# A nanobody at the surface of a Chloroflexota phosphatase

The starting design is a nanobody (VHH) that rests all three CDR loops and part of its framework against a protein-tyrosine-phosphatase from Chloroflexota.

Starting design: QVKLQESGGGLVQPGESLTLSCAVSVRLSDFHSMGWYRQAPGKQREMVASIFSGGRANYLDSVKGRFTVSRDNTKNTVKLQMNSLKPEDTAIYYCNANTLEPGGGVGYWGQGTQVTVSS

Target: MAQRPIRVLFVCTGNICRSPMAEAILRHKVAQLGLDGVIEVDSAGTDSWHVGERPHRGTIRELQRRGVPVPDHRARALTADDLRTFDYILTMDLDNLNAVRSLVRRTGANIEPRPILEFLDDPNAPMEVPDPYYERNFDEVYDLLDKAIDGFLETLIRTHRLTPRRS

This is the structural model for those sequences.
């Protein structure tokens, strides 16, 4: 039987800044390791205000500056189907975490969302990714996500006994 | 059914204050975020202030330090205190509340209240 891919969902509020950036970063690292098709990545929001919009200009600009492909993604809201479809749901801040947990309780889903910054190996690290929509700190947000996603990807490889290809 | 009703708009002079209030027909704890948007003549609707269930608030840069959003879970109301009003604050102000339902995110909107600051 064919193995199904490991599905990862990044969640922020509007799905235009932090979560599309995280989606792009992980997808890029996965491709560099030859794990595309083994790990699949998407993003969603807890709010519906920006549904249908492309990623924020600041997110696009920062990804381009870093040489990371901009995702062909339009903002969407998280659904109950996502809770059944994805193996990992990773949140940016406490408000995101609480919103997803509330949906989990209401639907009885069998998944526990986790903050992405839990995957930083640093007890002094911040617990939340700042929202650059308000703070305009896209470069700082990229650096935080890049480091945390390295730790998360290492965890995926170990947990699922994946075999990266060297590139 | 969820209903949001704004009140407190009106005509004021520059430098004066107004308090907008939004009465909500259900418990505020049913929403992960609430806030205020505004639309000035000839402009796109923009977020003015938001407040999450945990109390974190965000503000449009041009209103920081002048506007304060708050929520009262016992009265099912969300308020926007607007101080040091300027003519550029003239707009229709809309209350908004957001929840994450099994079918996706759902946003609720009031009908709006006019705020006019004379030039």
């Amino acid at each position: 039987m064919a193995q199904r891919p490991i599905r990862v969902l990044f969640v922020c509020t509007g799905n235009i800044c932090r979560s599309p950036m995280a989606e792009a970063i992980l997808r890029h690292k996965v491709a560099q390791l030859g794990l595309d098709g083994v790990i699949e990545v998407d993003s969603a929001g807890t709010d519906s205000w920006h549904v249908g919009e492309r990623p924020h200009r600041g997110t696009i600009r920062e990804l381009q500056r870093r040489g990371v492909p901009v995702p062909d993604h339009r903002a969407r809201a998280l659904t109950a189907d996502d809770l059944r479809t994805f193996d990992y749901i990773l949140t940016m801040d406490l408000d995101n975490l609480n919103a997803v947990r509330s949906l989990v309780r209401r639907t009885g889903a069998n998944i526990e969302p986790r903050p992405i910054l839990e995957f930083l190996d640093d007890p002094n690290a911040p617990m939340e990714v700042p929202d650059p929509y308000y703070e305009r700190n896209f470069d700082e947000v990229y650096d935080l996500l890049d480091k945390a996603i390295d730790g998360f990807l290492e965890t995926l490889i170990r947990t699922h006994r994946l075999t990266p290809r060297r590139s | 059914q969820v209903k949001l009703q704004e009140s407190g708009g009106g005509l004021v002079q520059p430098g004066e204050s107004l308090t907008l209030s939004c009465a909500v027909s259900v418990r505020l704890s049913d929403f992960h975020s609430m806030g205020w948007y505004r639309q000035a003549p000839g402009k796109q609707r923009e977020m003015v202030a938001s407040i999450f269930s945990g109390g974190r608030a965000n503000y449009l840069d041009s209103v920081k330090g002048r506007f304060t959003v708050s929520r009262d879970n016992t009265k099912n109301t969300v308020k926007l205190q607007m101080n040091s009003l300027k003519p550029e604050d003239t707009a229709i102000y809309y209350c908004n509340a957001n929840t994450l339902e099994p079918g996706g995110g759902v946003g609720y909107w009031g009908q709006g209240t006019q705020v006019t600051v004379s030039s």

Numbering runs sequentially along each chain and follows no antibody scheme.

In CDR1, H32 hydrogen-bonds to the backbone of target T46. In CDR2, F52 lies against target T13 and D95, while R56 forms salt bridges with target D93, D95 and E128. CDR3 sets L100 among target T46, L78, A99 and L103, pairs E101 with target R106, and links the backbone of P102 to that of target A80. The framework leans on target W49 and Y134.

All structures and binding effects here are computed, and experiments would be needed to confirm them. Each candidate is made from, and compared with, the working design, meaning the best binder so far.

## CDR3 and the aromatic residue of CDR2

Q: In CDR3, T99 grazes target R106, and G105 grazes target S48, A77 and L78. What do T99→L and G105→L do?

A: Predicted affinity falls sharply, and the binder cannot be placed reliably. Leucine may crowd the loop or restrict its shape, but neither mutation is tested alone.

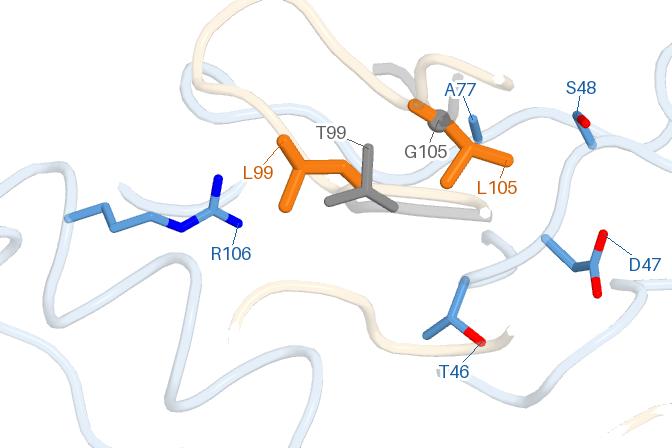
T99→L and G105→L are shown near target S48, A77 and R106, with old side chains gray, new ones orange and target residues blue. These views use one predicted model apiece and draw its polar contacts as dashes; only those that persist from model to model count as bonds in the text.

Q: L100 fills the largely hydrophobic patch around target L78, A99 and L103, and E101 pairs with target R106. How do L100→F and E101→G fare?

A: This candidate is predicted to bind worse. F100 keeps most of the packing, but the salt bridge disappears, as does the backbone bond from P102 to target A80. New hydrogen bonds elsewhere, to target D47 and L78, apparently fail to compensate.

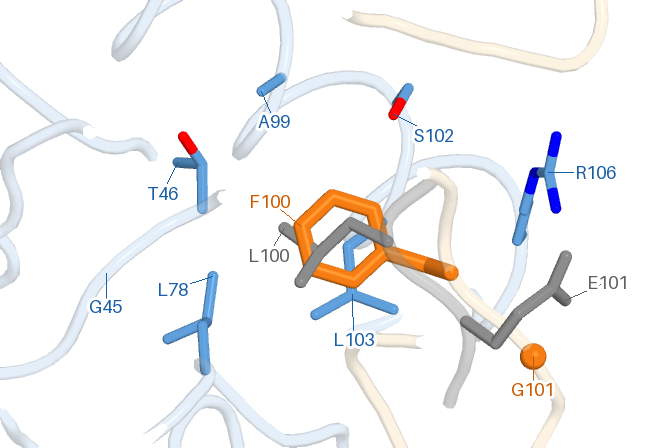
L100→F and E101→G appear with target L78, A99, L103 and R106.

Q: F52 rests on target T13 and D95, while G104 in CDR3 skims target A77, L78 and T79. What follows from F52→N with G104→A?

A: Predicted binding is far worse, with no dependable placement. Losing the aromatic surface or the glycine's flexibility could be responsible.

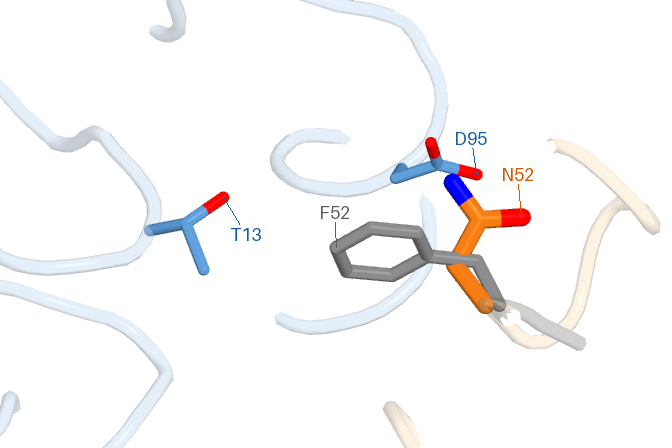
F52→N is laid onto the earlier design's pose beside target T13 and D95.

Q: G105 makes only glancing contact with target S48, A77 and L78. What does G105→F do alone?

A: Predicted affinity falls. The ring reaches target T46, L78, A99 and L103, the patch that L100 already uses. L100 loses target A99 and E101 loses its salt bridge, suggesting that the ring displaces useful neighbours.

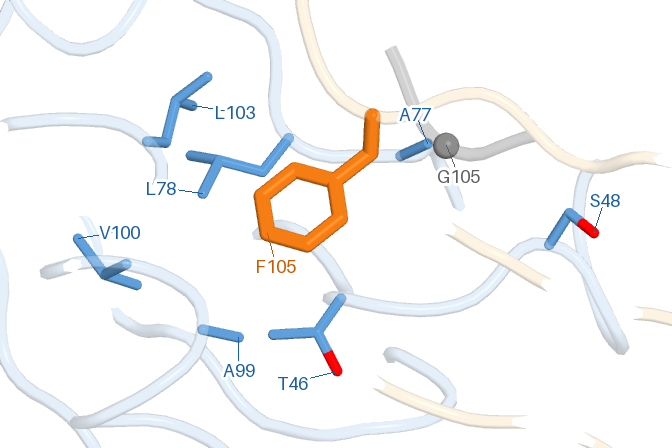
G105→F is drawn among target T46, L78, A99 and L103.

## Around the target's T46–S48 loop

Q: H32 contacts target T46, D47 and A99, and R56 pairs with target D93, D95 and E128. What happens with H32→Y and R56→N?

A: The candidate is predicted to bind much worse, and its position is uncertain. Asparagine cannot form the salt bridges, and tyrosine may be too large, though the two effects cannot be separated.

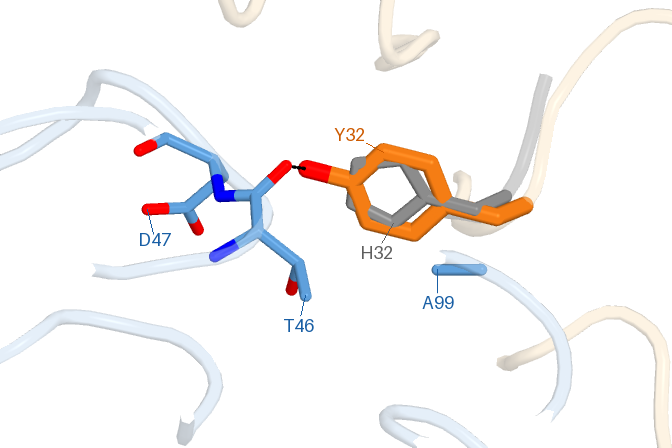
H32→Y is shown beside target T46, D47 and A99.

Q: T99 lies at the edge of target R106, and G105 brushes target S48, A77 and L78. How do T99→I and G105→R compare?

A: Predicted affinity falls steeply. No trustworthy complex emerges, so crowding of CDR3 by the larger side chains is only a possible explanation.

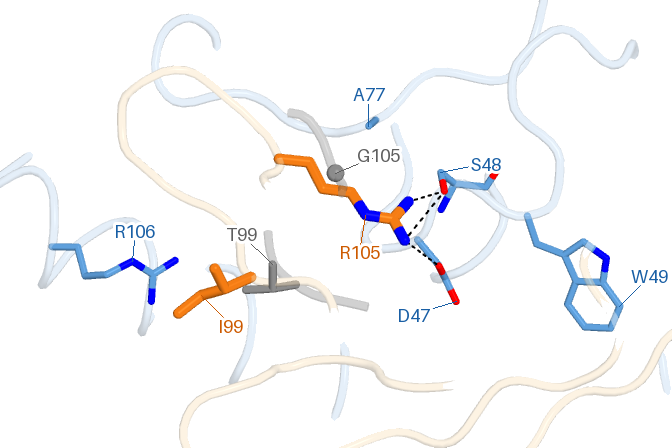
T99→I and G105→R appear with target D47, S48, W49 and R106.

Q: H32 bonds to the backbone of target T46 and lies against target D47 and A99. What is the effect of H32→S?

A: The binder is predicted to bind worse. Serine only grazes target T46 and A99, and the hydrogen bond is gone. It is probably too small to fill the space that histidine leaves.

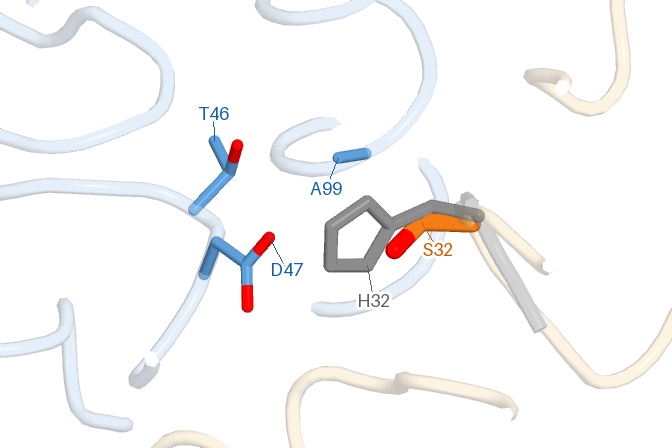
H32→S is drawn with target T46, D47 and A99.

Q: The binder's N98, at the start of CDR3, sits against target D47. What does N98→Y bring?

A: Predicted affinity falls. Yet tyrosine contacts target T46, D47 and S48 and hydrogen-bonds to that loop's backbone, so the contacts do not explain the result.

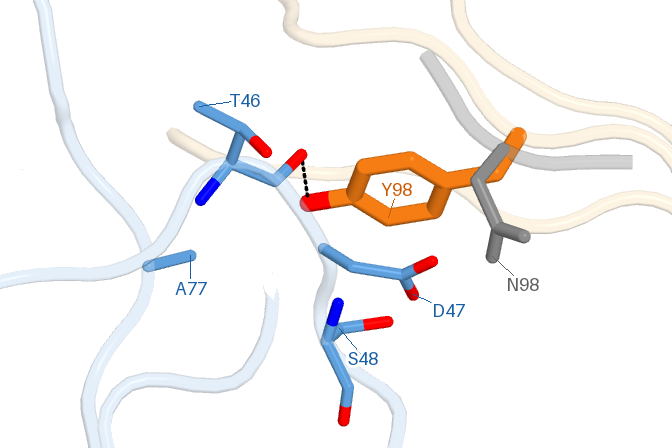
N98→Y is shown near target T46, D47, S48 and A77.

## CDR2 and the acidic patch

Q: G54 in CDR2 scarcely reaches target D95, and T99 scarcely reaches target R106. What comes of G54→S with T99→R?

A: Predicted affinity rises, and both mutations enter the working design. S54 touches target L94 and hydrogen-bonds to target D95 through both backbone and side chain. R99 lies against target R106 despite their like charges. Elsewhere, D30 gains a hydrogen bond to target S102, R27 approaches target R105, and some framework contacts disappear. A hydroxyl suits the carboxylate of target D95 and plausibly helps, but neither mutation can be credited alone.

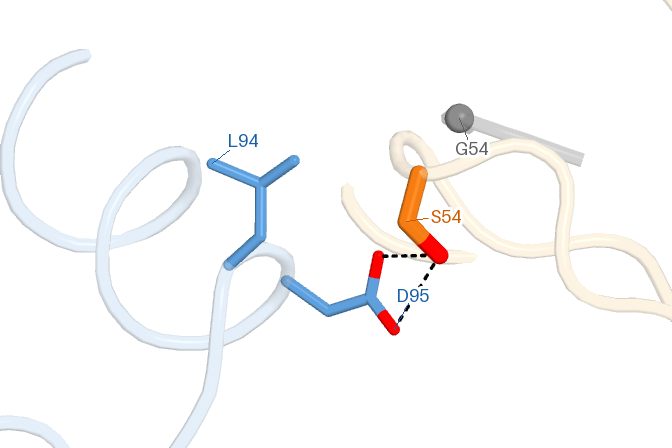
G54→S appears beside target L94 and D95.

Q: F52 rests on target D95, and S54 hydrogen-bonds to it. How do F52→R and S54→R fare?

A: This pair is predicted to bind worse. R52 forms salt bridges with target D93 and D95, and R54 with target E128. However, the serine's side-chain bond goes, R56 loses its bridge to target D95, and S53 loses a hydrogen bond to target N98. The added arginines seem to compete with an existing network.

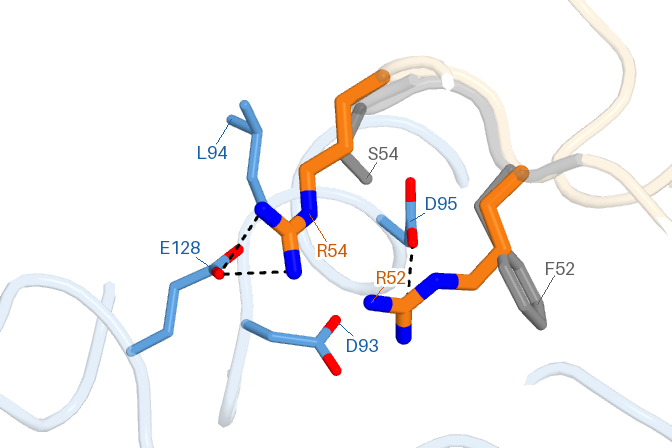
F52→R and S54→R are drawn with target D93, L94, D95 and E128.

Q: F52 covers target D95, and G104 passes lightly over target A77, L78 and T79. What do F52→N and G104→V do?

A: Predicted affinity falls a long way, leaving no reliable arrangement. Both candidates with N52 also replace G104, so either position could account for the losses.

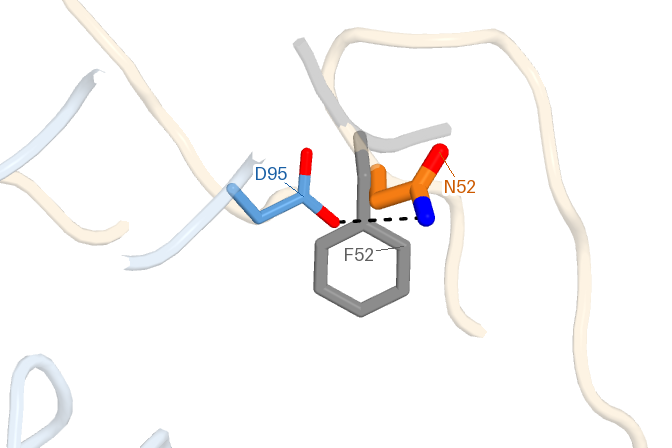
F52→N is shown with target D95.

Q: F52 lies against target D95. What happens with F52→Y alone?

A: Predicted binding is essentially unchanged, and the working design keeps phenylalanine. Tyrosine makes the same contact, suggesting that the ring does the work and the hydroxyl adds little.

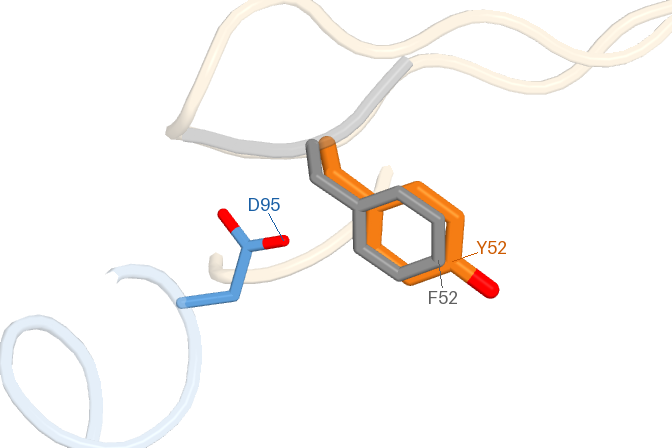
F52→Y appears next to target D95.

## The CDR3 tip and CDR1

Q: The binder's N98 now has no lasting contact, while P102 shares a backbone hydrogen bond with target A80. What follows from N98→V and P102→T?

A: Predicted affinity falls. V98 grazes target D47, and T102 keeps the backbone bond while settling against target A80. The contacts offer no clear cause, though proline's rigidity may help shape the loop.

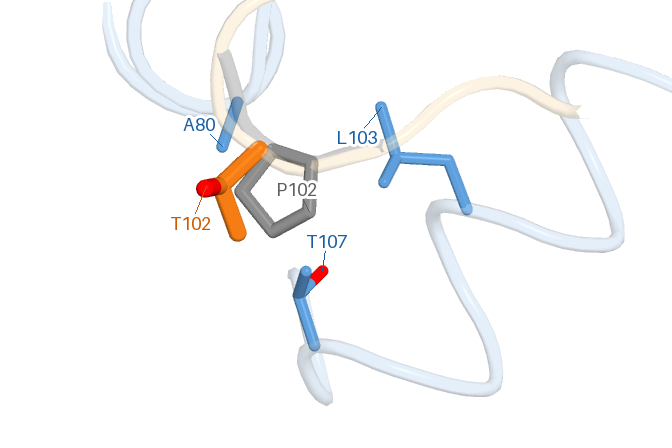
P102→T is drawn with target A80, L103 and T107.

Q: R27 in CDR1 lies against target R105, bringing like charges together. What does R27→Y change?

A: Predicted affinity stays about level, and R27 is retained. Tyrosine finds no stable partner, and D30 loses its packing against target S102. Relief from repulsion may be offset by lost contact.

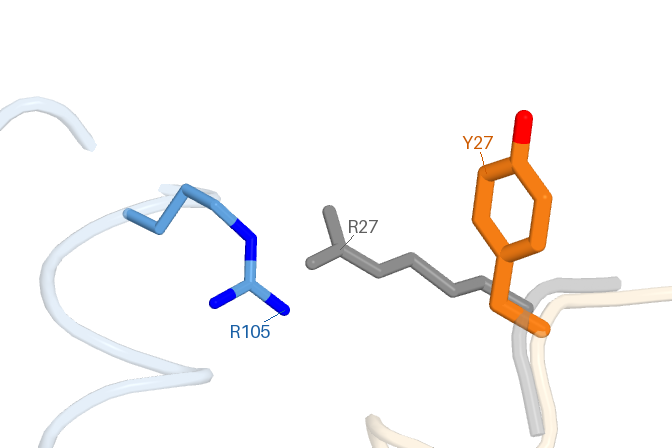
R27→Y is shown with target R105.

Q: R99 leans on target R106, and the backbone of G105 hydrogen-bonds to target S48. How do R99→W and G105→L fare?

A: The candidate is predicted to bind far worse and has no credible placement. As in the earlier pairs at these positions, added bulk may disturb CDR3.

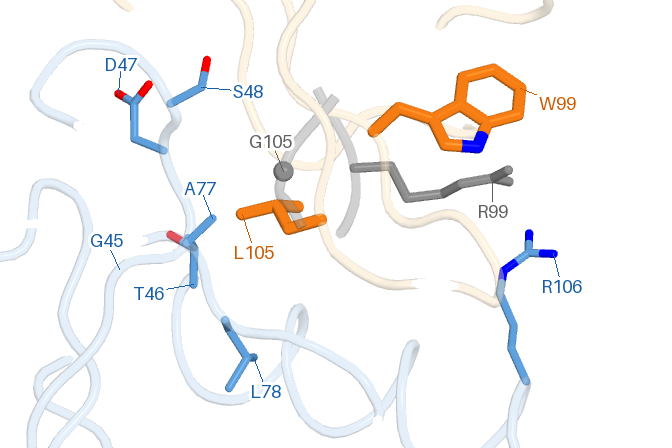
R99→W and G105→L appear near target T46, S48, L78 and R106.

Q: G103, at the CDR3 tip, just brushes target T79. What is the effect of G103→Q?

A: It is predicted to bind better, and Q103 joins the working design. Glutamine also just brushes target T79, so no new contact explains the gain. Replacing this glycine might steady the loop.

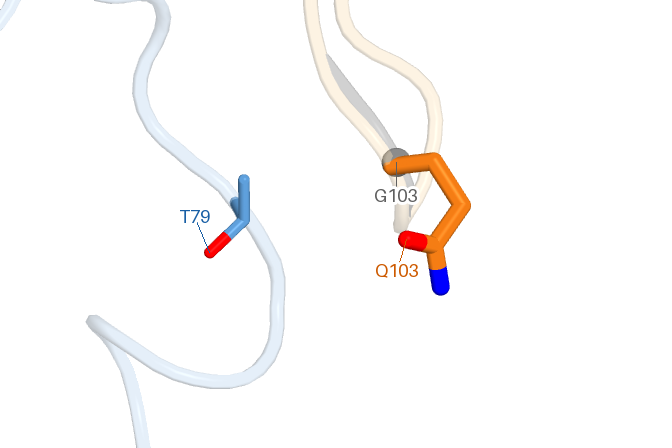
G103→Q is drawn beside target T79.

Q: R27 touches target R105, while P102 bonds to the backbone of target A80 and rests on target L103. What do R27→H and P102→K do?

A: Predicted affinity falls. H27 holds no steady contact, and D30 loses its packing against target S102. K102 keeps the backbone bond but trades target L103 for packing against target A80 and T107. Since R27→Y is neutral, losing proline is the likelier cause, though it is not isolated.

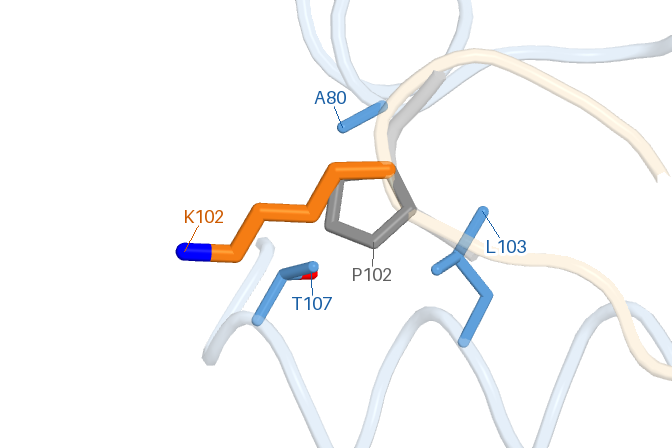
P102→K is shown among target A80, L103 and T107.

Q: H32 bonds to the backbone of target T46 and touches target A99, while the G105 backbone bonds to target S48. What comes of H32→T with G105→A?

A: Predicted affinity rises, and both mutations are kept. T32 retains target A99, and A105 nestles against target D47 and S48, although both hydrogen bonds go and L100 loses target L78. Threonine's extra methyl group may preserve packing that serine cannot, and alanine may fit where larger residues do not. Their separate contributions are unknown.

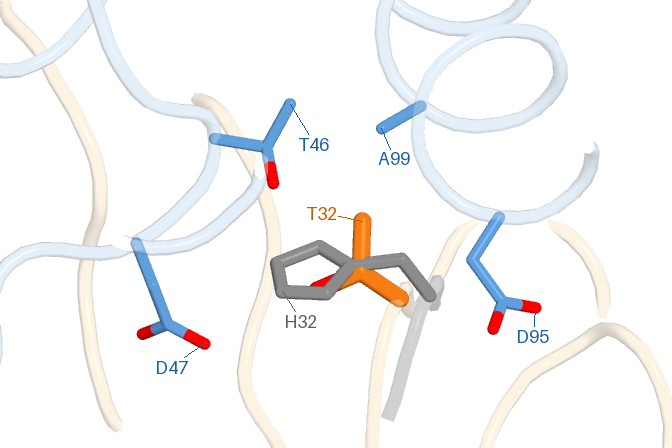
H32→T appears with target T46, D47, D95 and A99.

## The whole interface

The best design overall carries H32→T, G54→S, T99→R, G103→Q and G105→A. It is predicted to bind far better than the starting design, and its interface is modelled with confidence.

Final design: QVKLQESGGGLVQPGESLTLSCAVSVRLSDFTSMGWYRQAPGKQREMVASIFSSGRANYLDSVKGRFTVSRDNTKNTVKLQMNSLKPEDTAIYYCNANRLEPQGAVGYWGQGTQVTVSS

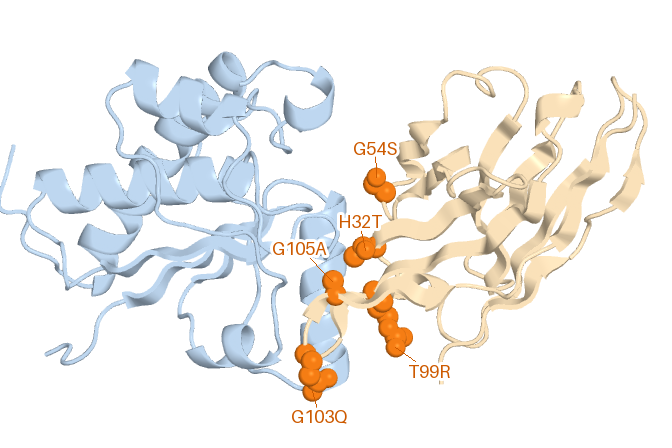
The final complex shows the target in pale blue and the binder in pale orange, with side chains that differ from the start as orange spheres.

At the target's acidic patch, the predictions favor an aromatic ring at binder position 52, small hydrogen-bond donors at 53 and 54, and an arginine at 56 to pair with target D95 and E128.

Along the target helix from A99 to R106, they favor hydrophobic packing flanked by acidic partners. The binder's T32, L100 and P102 supply the packing, while its D30 and E101 pair with target R105 and R106. P102 also holds the backbone of target A80. Binder Q103 helps for reasons the contacts leave open, and R99 is tolerated beside a like charge.

Beside target D47 and S48, the predictions favor a small residue such as alanine at binder position 105. They weigh against bulk there, serine at 32, tyrosine at 98 and arginines at both 52 and 54. Replacing binder R56, L100, E101, P102 or G104 also looks risky, although that evidence comes only from paired mutations.